Changing a nanobody against a Streptomyces transcriptional regulator

The target is a winged helix-turn-helix transcriptional regulator from an unclassified Streptomyces.

Target sequence: MMRSRARDLNVCGVTAAIVVIDGKWKTALLWLLESGPHRPAELRRKLPGLSEKVLTQALREMETDGLVHREVHDVLPLKTVYSLTDFGRDLAEALAPLSDWGHRRLEKLAETETRAGAETEIETEAARSAS

Starting nanobody, numbered sequentially along the chain: EVQLVESGGGLVQPGGSLRLSCAASGRTFFIDGYGWFRQAPGKGRELVASIRIVGDKTYYPDSVEGRFTISRDNAKRMVYLQMNSLRAEDTAVYYCAAGFLFGGSAIYDYWGQGTQVTVSS

Predicted starting complex, target first:
Amino acid sequence: MMRSRARDLNVCGVTAAIVVIDGKWKTALLWLLESGPHRPAELRRKLPGLSEKVLTQALREMETDGLVHREVHDVLPLKTVYSLTDFGRDLAEALAPLSDWGHRRLEKLAETETRAGAETEIETEAARSAS
Amino acid sequence: EVQLVESGGGLVQPGGSLRLSCAASGRTFFIDGYGWFRQAPGKGRELVASIRIVGDKTYYPDSVEGRFTISRDNAKRMVYLQMNSLRAEDTAVYYCAAGFLFGGSAIYDYWGQGTQVTVSS
Repeated sequence: MMRSRARDLNVCGVTAAIVVIDGKWKTALLWLLESGPHRPAELRRKLPGLSEKVLTQALREMETDGLVHREVHDVLPLKTVYSLTDFGRDLAEALAPLSDWGHRRLEKLAETETRAGAETEIETEAARSAS
Repeated sequence: EVQLVESGGGLVQPGGSLRLSCAASGRTFFIDGYGWFRQAPGKGRELVASIRIVGDKTYYPDSVEGRFTISRDNAKRMVYLQMNSLRAEDTAVYYCAAGFLFGGSAIYDYWGQGTQVTVSS
């Protein structure tokens, strides 16, 4: 039985990368942690809807996958701070071309939406003029 | 890791113009948009312009609409704020910020150190 989804060595490289950023939150967490170390409360404030339970599980998975480093400061009250590892930073960097591709896809979708919106406005204005 | 450095601030008379520049360095490919914020003494940070990478869609609050223009040059990794018809109430430290879209909102988590703009007769 698989112990961690990151332990399957019989997958292609794209699959190996995708499995460590799956789910709703991990790319946003990568983004925030690349900007600097964060405490869990700071991450939750910046990501509305992120529960403590879901955040804790996501960060644990990212730590297991070698993407984040967890540090506990001994001052009172105790503070836990998360930051990216070098490997996590390498992953974030590797996502840049994929983000560029995603932006081009969104531009194509926006062109279709603008064309449809322009057609809708023309039809609406014609109906308005006729009424 | 993204670093943002603002420049172009200074002292200007009312009615004058300034152009702020923001140089982005490091890993900027997660960025979905940029914003300019300002903070006057004793006040919170206020968004004054934003631009999205997709479609170069811009936003301005009423307080600066028609006077401020945000633009970007992706090849040079630069973001600009053209400020015209400046008023005394525009006096503030101006910050460049980079953000990503999540849940329909822009979240800005990379910030420059700011550049002072002072509008005084």

All structures and binding outcomes here are computed predictions, and none has been tested by experiment.

The first step is Y110W, in the binder's CDR3. Y110 lies against target W31 and S35 and hydrogen-bonds to target E34. Probably, Y110W leaves the binder holding the target more tightly, as modelled. The tryptophan rests on all three residues, although the bond to E34 goes, as does one from binder D109 to target H38. Its broader ring may cover this helical surface well enough to outweigh those losses. This design becomes the parent, the one on which further changes are made and judged.

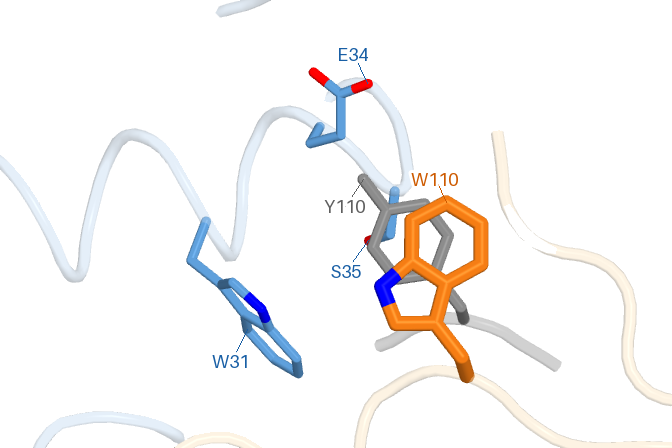
Y110W beside target W31, E34 and S35, with the old side chain in gray, the new one in orange and target residues in blue. These views use one predicted model apiece and draw its polar contacts as dashes; the discussion ignores those that don't recur across predictions.

Next comes F102L, also in CDR3, where F102 nestles among target K24, W25, A28 and L47. For this binder, the change is predicted to hinder binding. Leucine reaches only W25 and A28, the binder shifts, and its F30 loses a backbone hydrogen bond to target W31. The smaller side chain seems unable to span the site, so F102 stays.

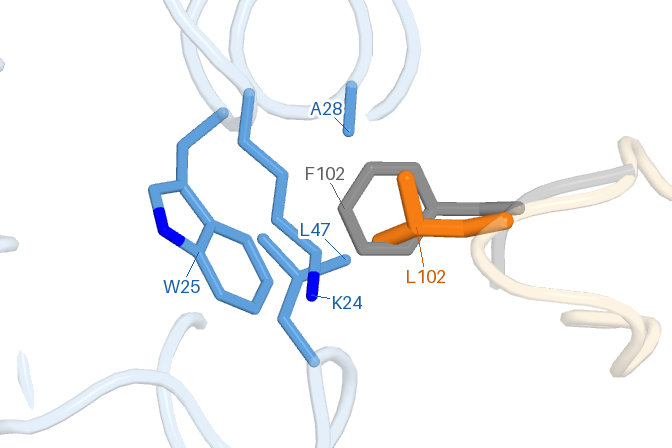
F102L with target K24, W25, A28 and L47.

Y108K replaces a CDR3 tyrosine that only grazes target A126. I'd call it a heavy loser for predicted binding, and it is dropped. No reliable bound arrangement emerges. So faint a contact does not explain the loss, though the ring might help shape the loop.

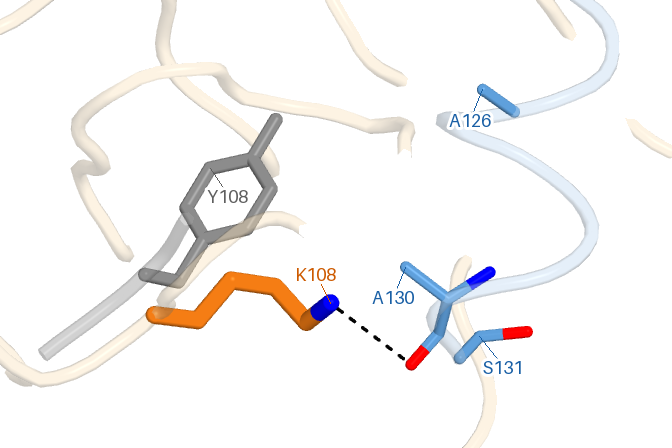
Y108K near target A126, A130 and S131.

D109P alters a CDR3 aspartate that touches target W31 and L32, hydrogen-bonds to S35 and forms a salt bridge with K46. Following this change, the complex shows essentially unchanged predicted binding. Proline retains only the L32 contact, but the binder moves and its R27 finds a salt bridge to target E34 and a hydrogen bond to the R89 backbone. These gains may offset the losses. The parent keeps D109.

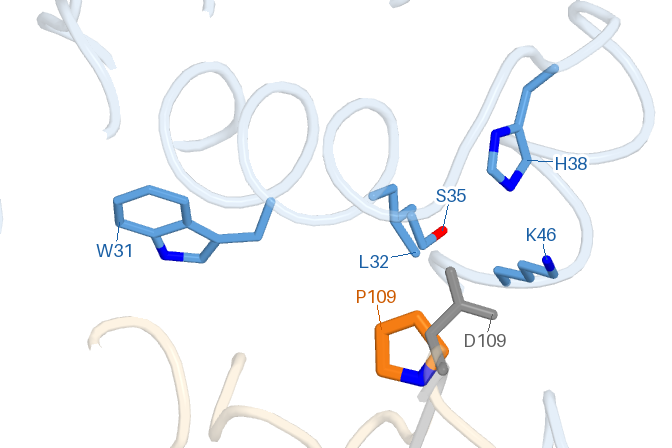
D109P with target W31, L32, S35, H38 and K46.

In CDR1, D32P replaces an aspartate that hydrogen-bonds to target H103. Probably, going by the model, this leaves the binder attached far less tightly. The variant has no dependable placement on the target and is discarded. Proline cannot make the side-chain bond, and it may also constrain the loop.

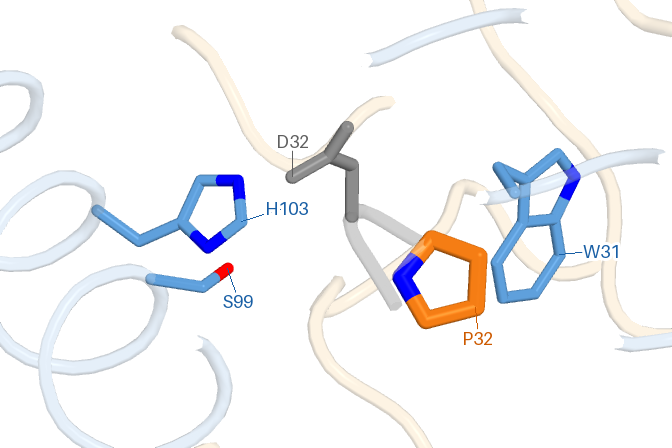
D32P near target W31, S99 and H103.

L101G removes a CDR3 side chain that has no consistent contact with the target. For this binder, it is expected to hinder binding severely, so L101 remains. The complex can no longer be modelled with confidence. Contacts offer no explanation, but glycine could loosen the backbone between binder F100 and F102, both of which meet the target.

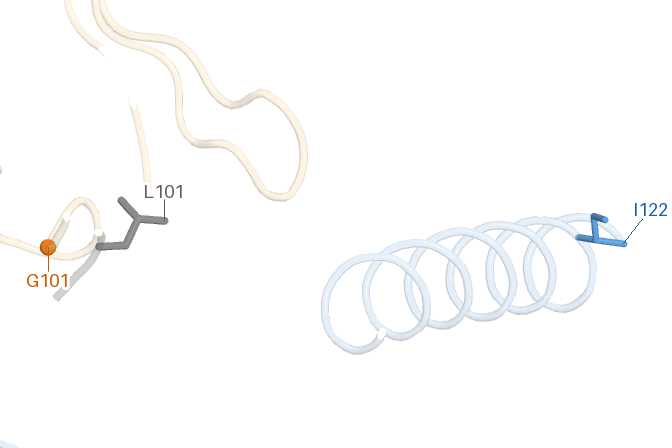
L101G near target I122.

I107K changes a CDR3 isoleucine that brushes target W31, L32, K46 and L47. I'd call this a loser by a wide margin in predicted binding. No convincing complex results, and the parent is retained. A positive charge plausibly sits badly beside K46 and its hydrophobic neighbours.

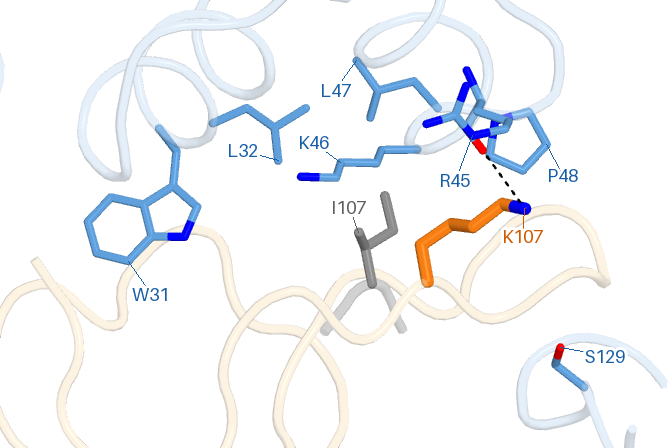
I107K with target W31, L32, K46 and L47.

D32Y puts an aromatic ring in place of the binder aspartate that bonds to target H103. Following the change, the complex shows greatly impaired predicted binding, and the variant is set aside. Its position on the target is uncertain. Tyrosine can form hydrogen bonds, but its hydroxyl lies much farther from the backbone and lacks aspartate's charge.

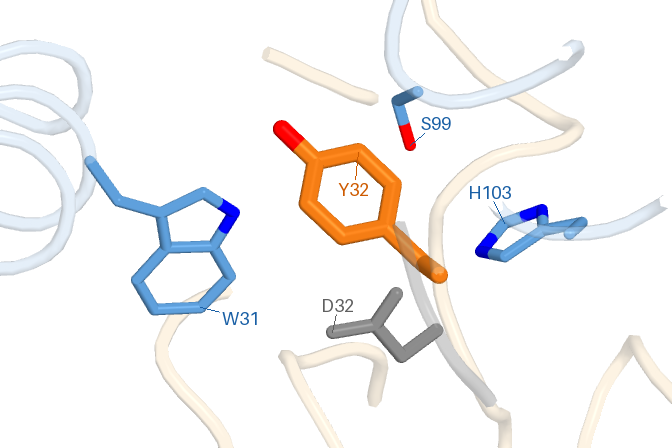
D32Y laid onto the parent's pose, with target W31, S99 and H103.

F100I acts on the CDR3 phenylalanine that rests against target A28 and W31. Probably, the change leaves the binder gripping less tightly, according to the prediction. Isoleucine touches W31 and L32 instead, and the binder shifts, pulling its F30 from target L95 and its I53 from target H103. A flat ring appears to seat the binder better than a branched chain, and F100 is kept.

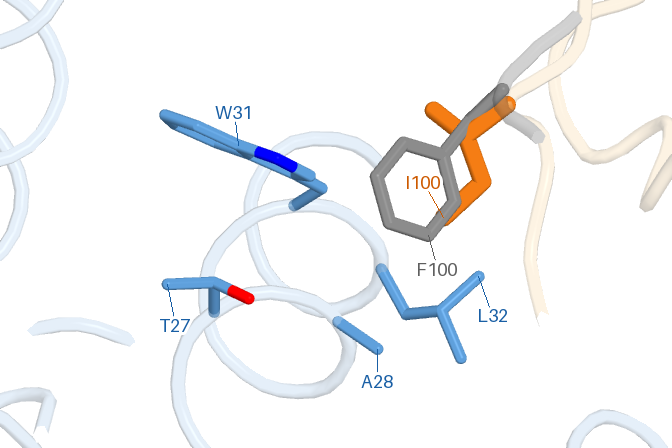
F100I with target T27, A28, W31 and L32.

D32L exchanges the binder's hydrogen-bond partner for target H103 for a nonpolar residue of similar size. For this binder, the exchange greatly hinders predicted binding and is not kept. The model finds no trustworthy way to dock it. Since leucine is not much bulkier, the missing carboxylate is a likelier cause than crowding.

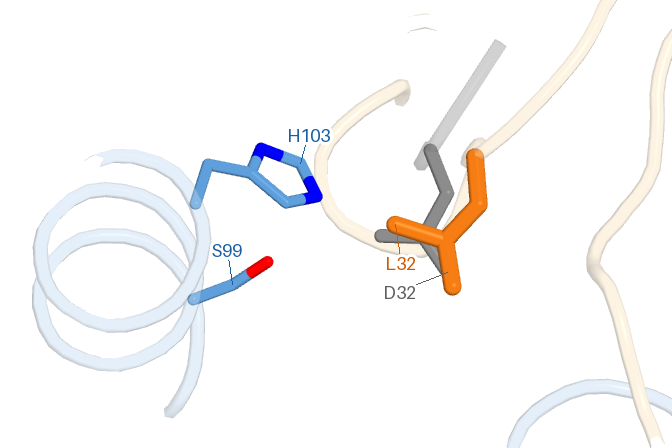
D32L with target S99 and H103.

Y59F takes the hydroxyl off a CDR2 tyrosine that has no lasting hold on the target. I'd call it about neutral for predicted binding. The phenylalanine meets target I122 and E123, but the binder moves and its F30 loses both the L95 contact and the backbone bond to W31. Gains and losses seem to cancel, and the parent stands.

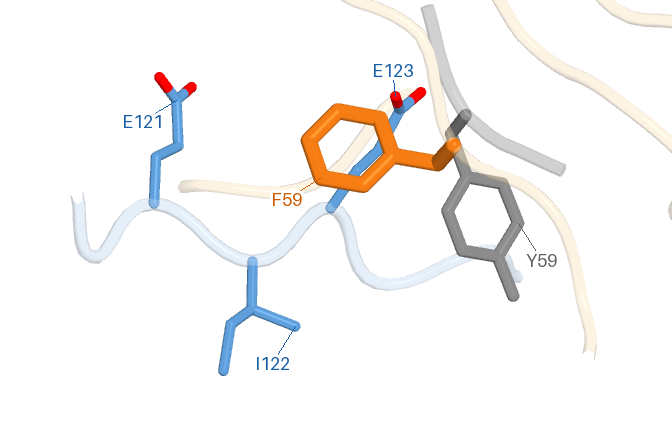
Y59F with target E121, I122 and E123.

D32F substitutes phenylalanine for the CDR1 aspartate bonded to target H103. Following this substitution, the complex shows sharply impaired binding in the model, with no well-defined arrangement, so D32 stays. Proline, tyrosine, leucine and phenylalanine differ widely in shape, which suggests that their shared problem is the loss of a short, charged hydrogen-bond acceptor.

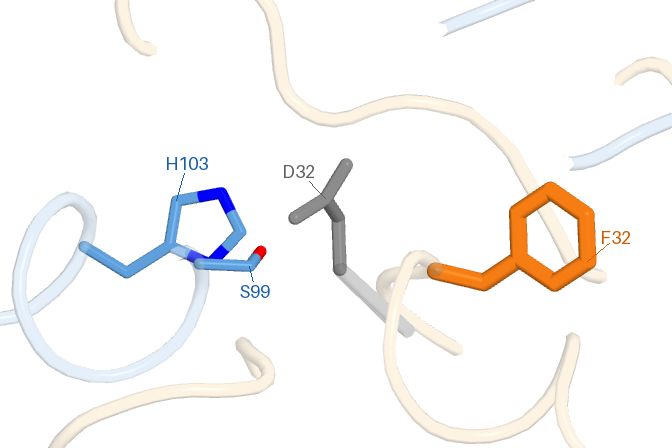
D32F with target S99 and H103.

I53M changes a CDR2 isoleucine that leans on target H103. Probably, it leaves the binder bound more tightly, the prediction suggests. Methionine keeps that contact, while binder R27 now lies along target R89 and hydrogen-bonds to its backbone, despite their like charges. A flexible, unbranched chain may let the binder settle better, though the local contacts alone do not show why. The design with Y110W and I53M is the new parent.

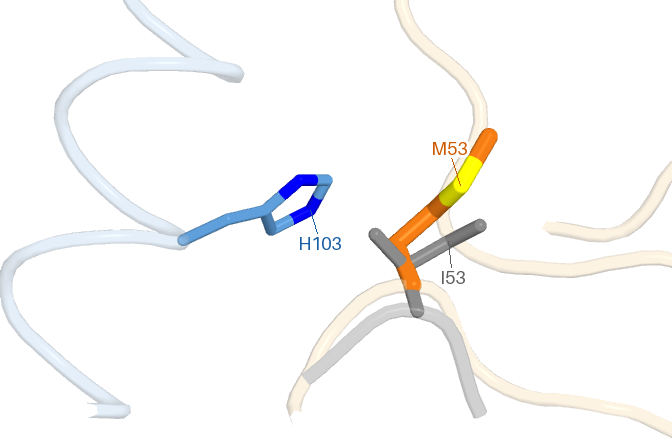
I53M against target H103.

F29W enlarges a CDR1 ring that touches target W31, E34 and A92. For this binder, the change is predicted to hinder binding badly. Tryptophan lies instead on E93 and A96 and hydrogen-bonds to the A92 backbone. The binder is displaced: its R27 loses a salt bridge to target D90, and its F30 loses the L30 contact and the backbone bond to W31. The larger ring apparently gains its contacts at its neighbours' expense, and it is rejected.

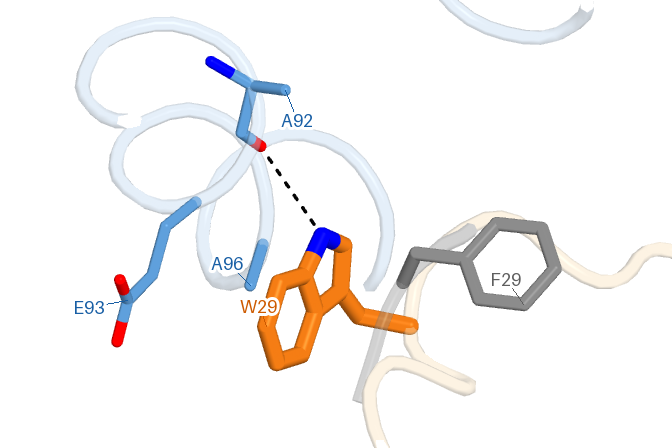
F29W with target A92, E93 and A96, the parent laid onto the new pose.

Y108R replaces the CDR3 tyrosine, which in this parent lightly touches target W31. I'd call it a major loser for expected binding. As with lysine, no credible complex is obtained, and Y108 stays. Either the ring supports the loop or a positive charge is unwelcome here, and these variants cannot separate the two.

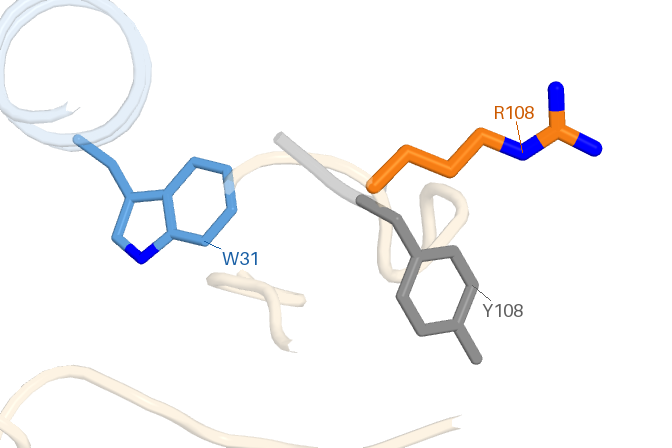
Y108R laid onto the parent's pose, near target W31.

M53L changes the CDR2 methionine resting on target H103. Following this change, the complex shows impaired predicted binding. Leucine only skims H103 and E107, and binder R27 loses its contacts with target R89. Both branched residues fare worse than methionine, which suggests that reach and flexibility matter here. M53 is retained.

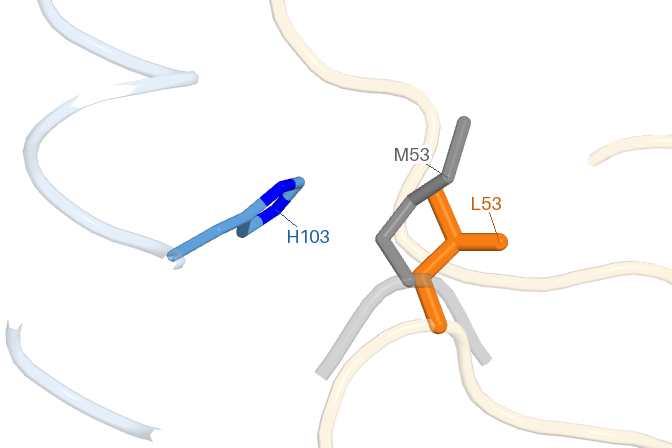
M53L beside target H103.

R27H alters a CDR1 arginine that lies along target R89 and E93, hydrogen-bonds to the R89 backbone and forms a salt bridge with D90. Probably, this leaves the binder attached less tightly, as computed. Histidine keeps only the E93 contact, and binder D109 loses its bond to target H38. Shorter and mostly uncharged, histidine seems a poor match for this acidic patch, so R27 stays.

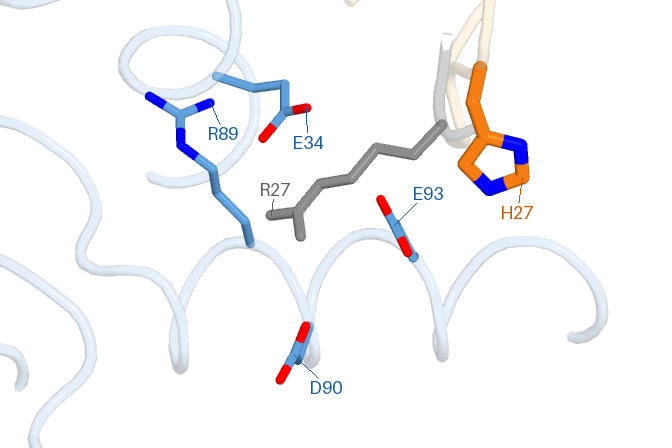
R27H with target E34, R89, D90 and E93.

The best design overall carries Y110W and I53M. Its interface is modelled with confidence, and its predicted binding is far better than that of the starting nanobody.

Final sequence: EVQLVESGGGLVQPGGSLRLSCAASGRTFFIDGYGWFRQAPGKGRELVASIRMVGDKTYYPDSVEGRFTISRDNAKRMVYLQMNSLRAEDTAVYYCAAGFLFGGSAIYDWWGQGTQVTVSS

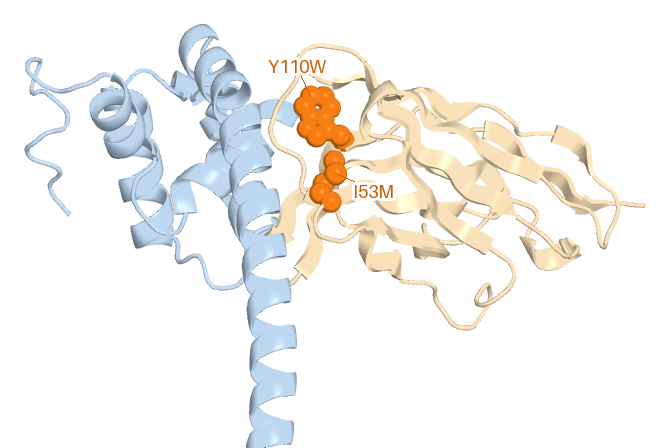
The final complex, with the target in pale blue, the binder in pale orange and the changed side chains W110 and M53 as orange spheres.

Against this target, the predictions favor aromatic side chains around the helix bearing W31. On the binder, these are phenylalanine at 100 against target A28 and W31, phenylalanine at 102 reaching from K24 to L47, and tryptophan at 110 over E34 and S35. Binder F29 and F30 bridge from W31 to the helix bearing A92. F30 was never changed, but its backbone bond to W31 is lost in several weaker variants, as well as in the neutral ones.

At target H103, the predictions favor aspartate at binder position 32 and methionine at 53, with the untested V54 alongside. Arginine at binder position 27 suits target D90 and E93, while the polar contacts of binder D109 appear more dispensable. The changes to avoid are aliphatic replacements at 100 and 102, tryptophan at 29, loss of the aspartate at 32, positive charges at 107 or 108, and glycine at 101. The last three positions show that a residue can matter greatly to predicted binding while hardly touching the target.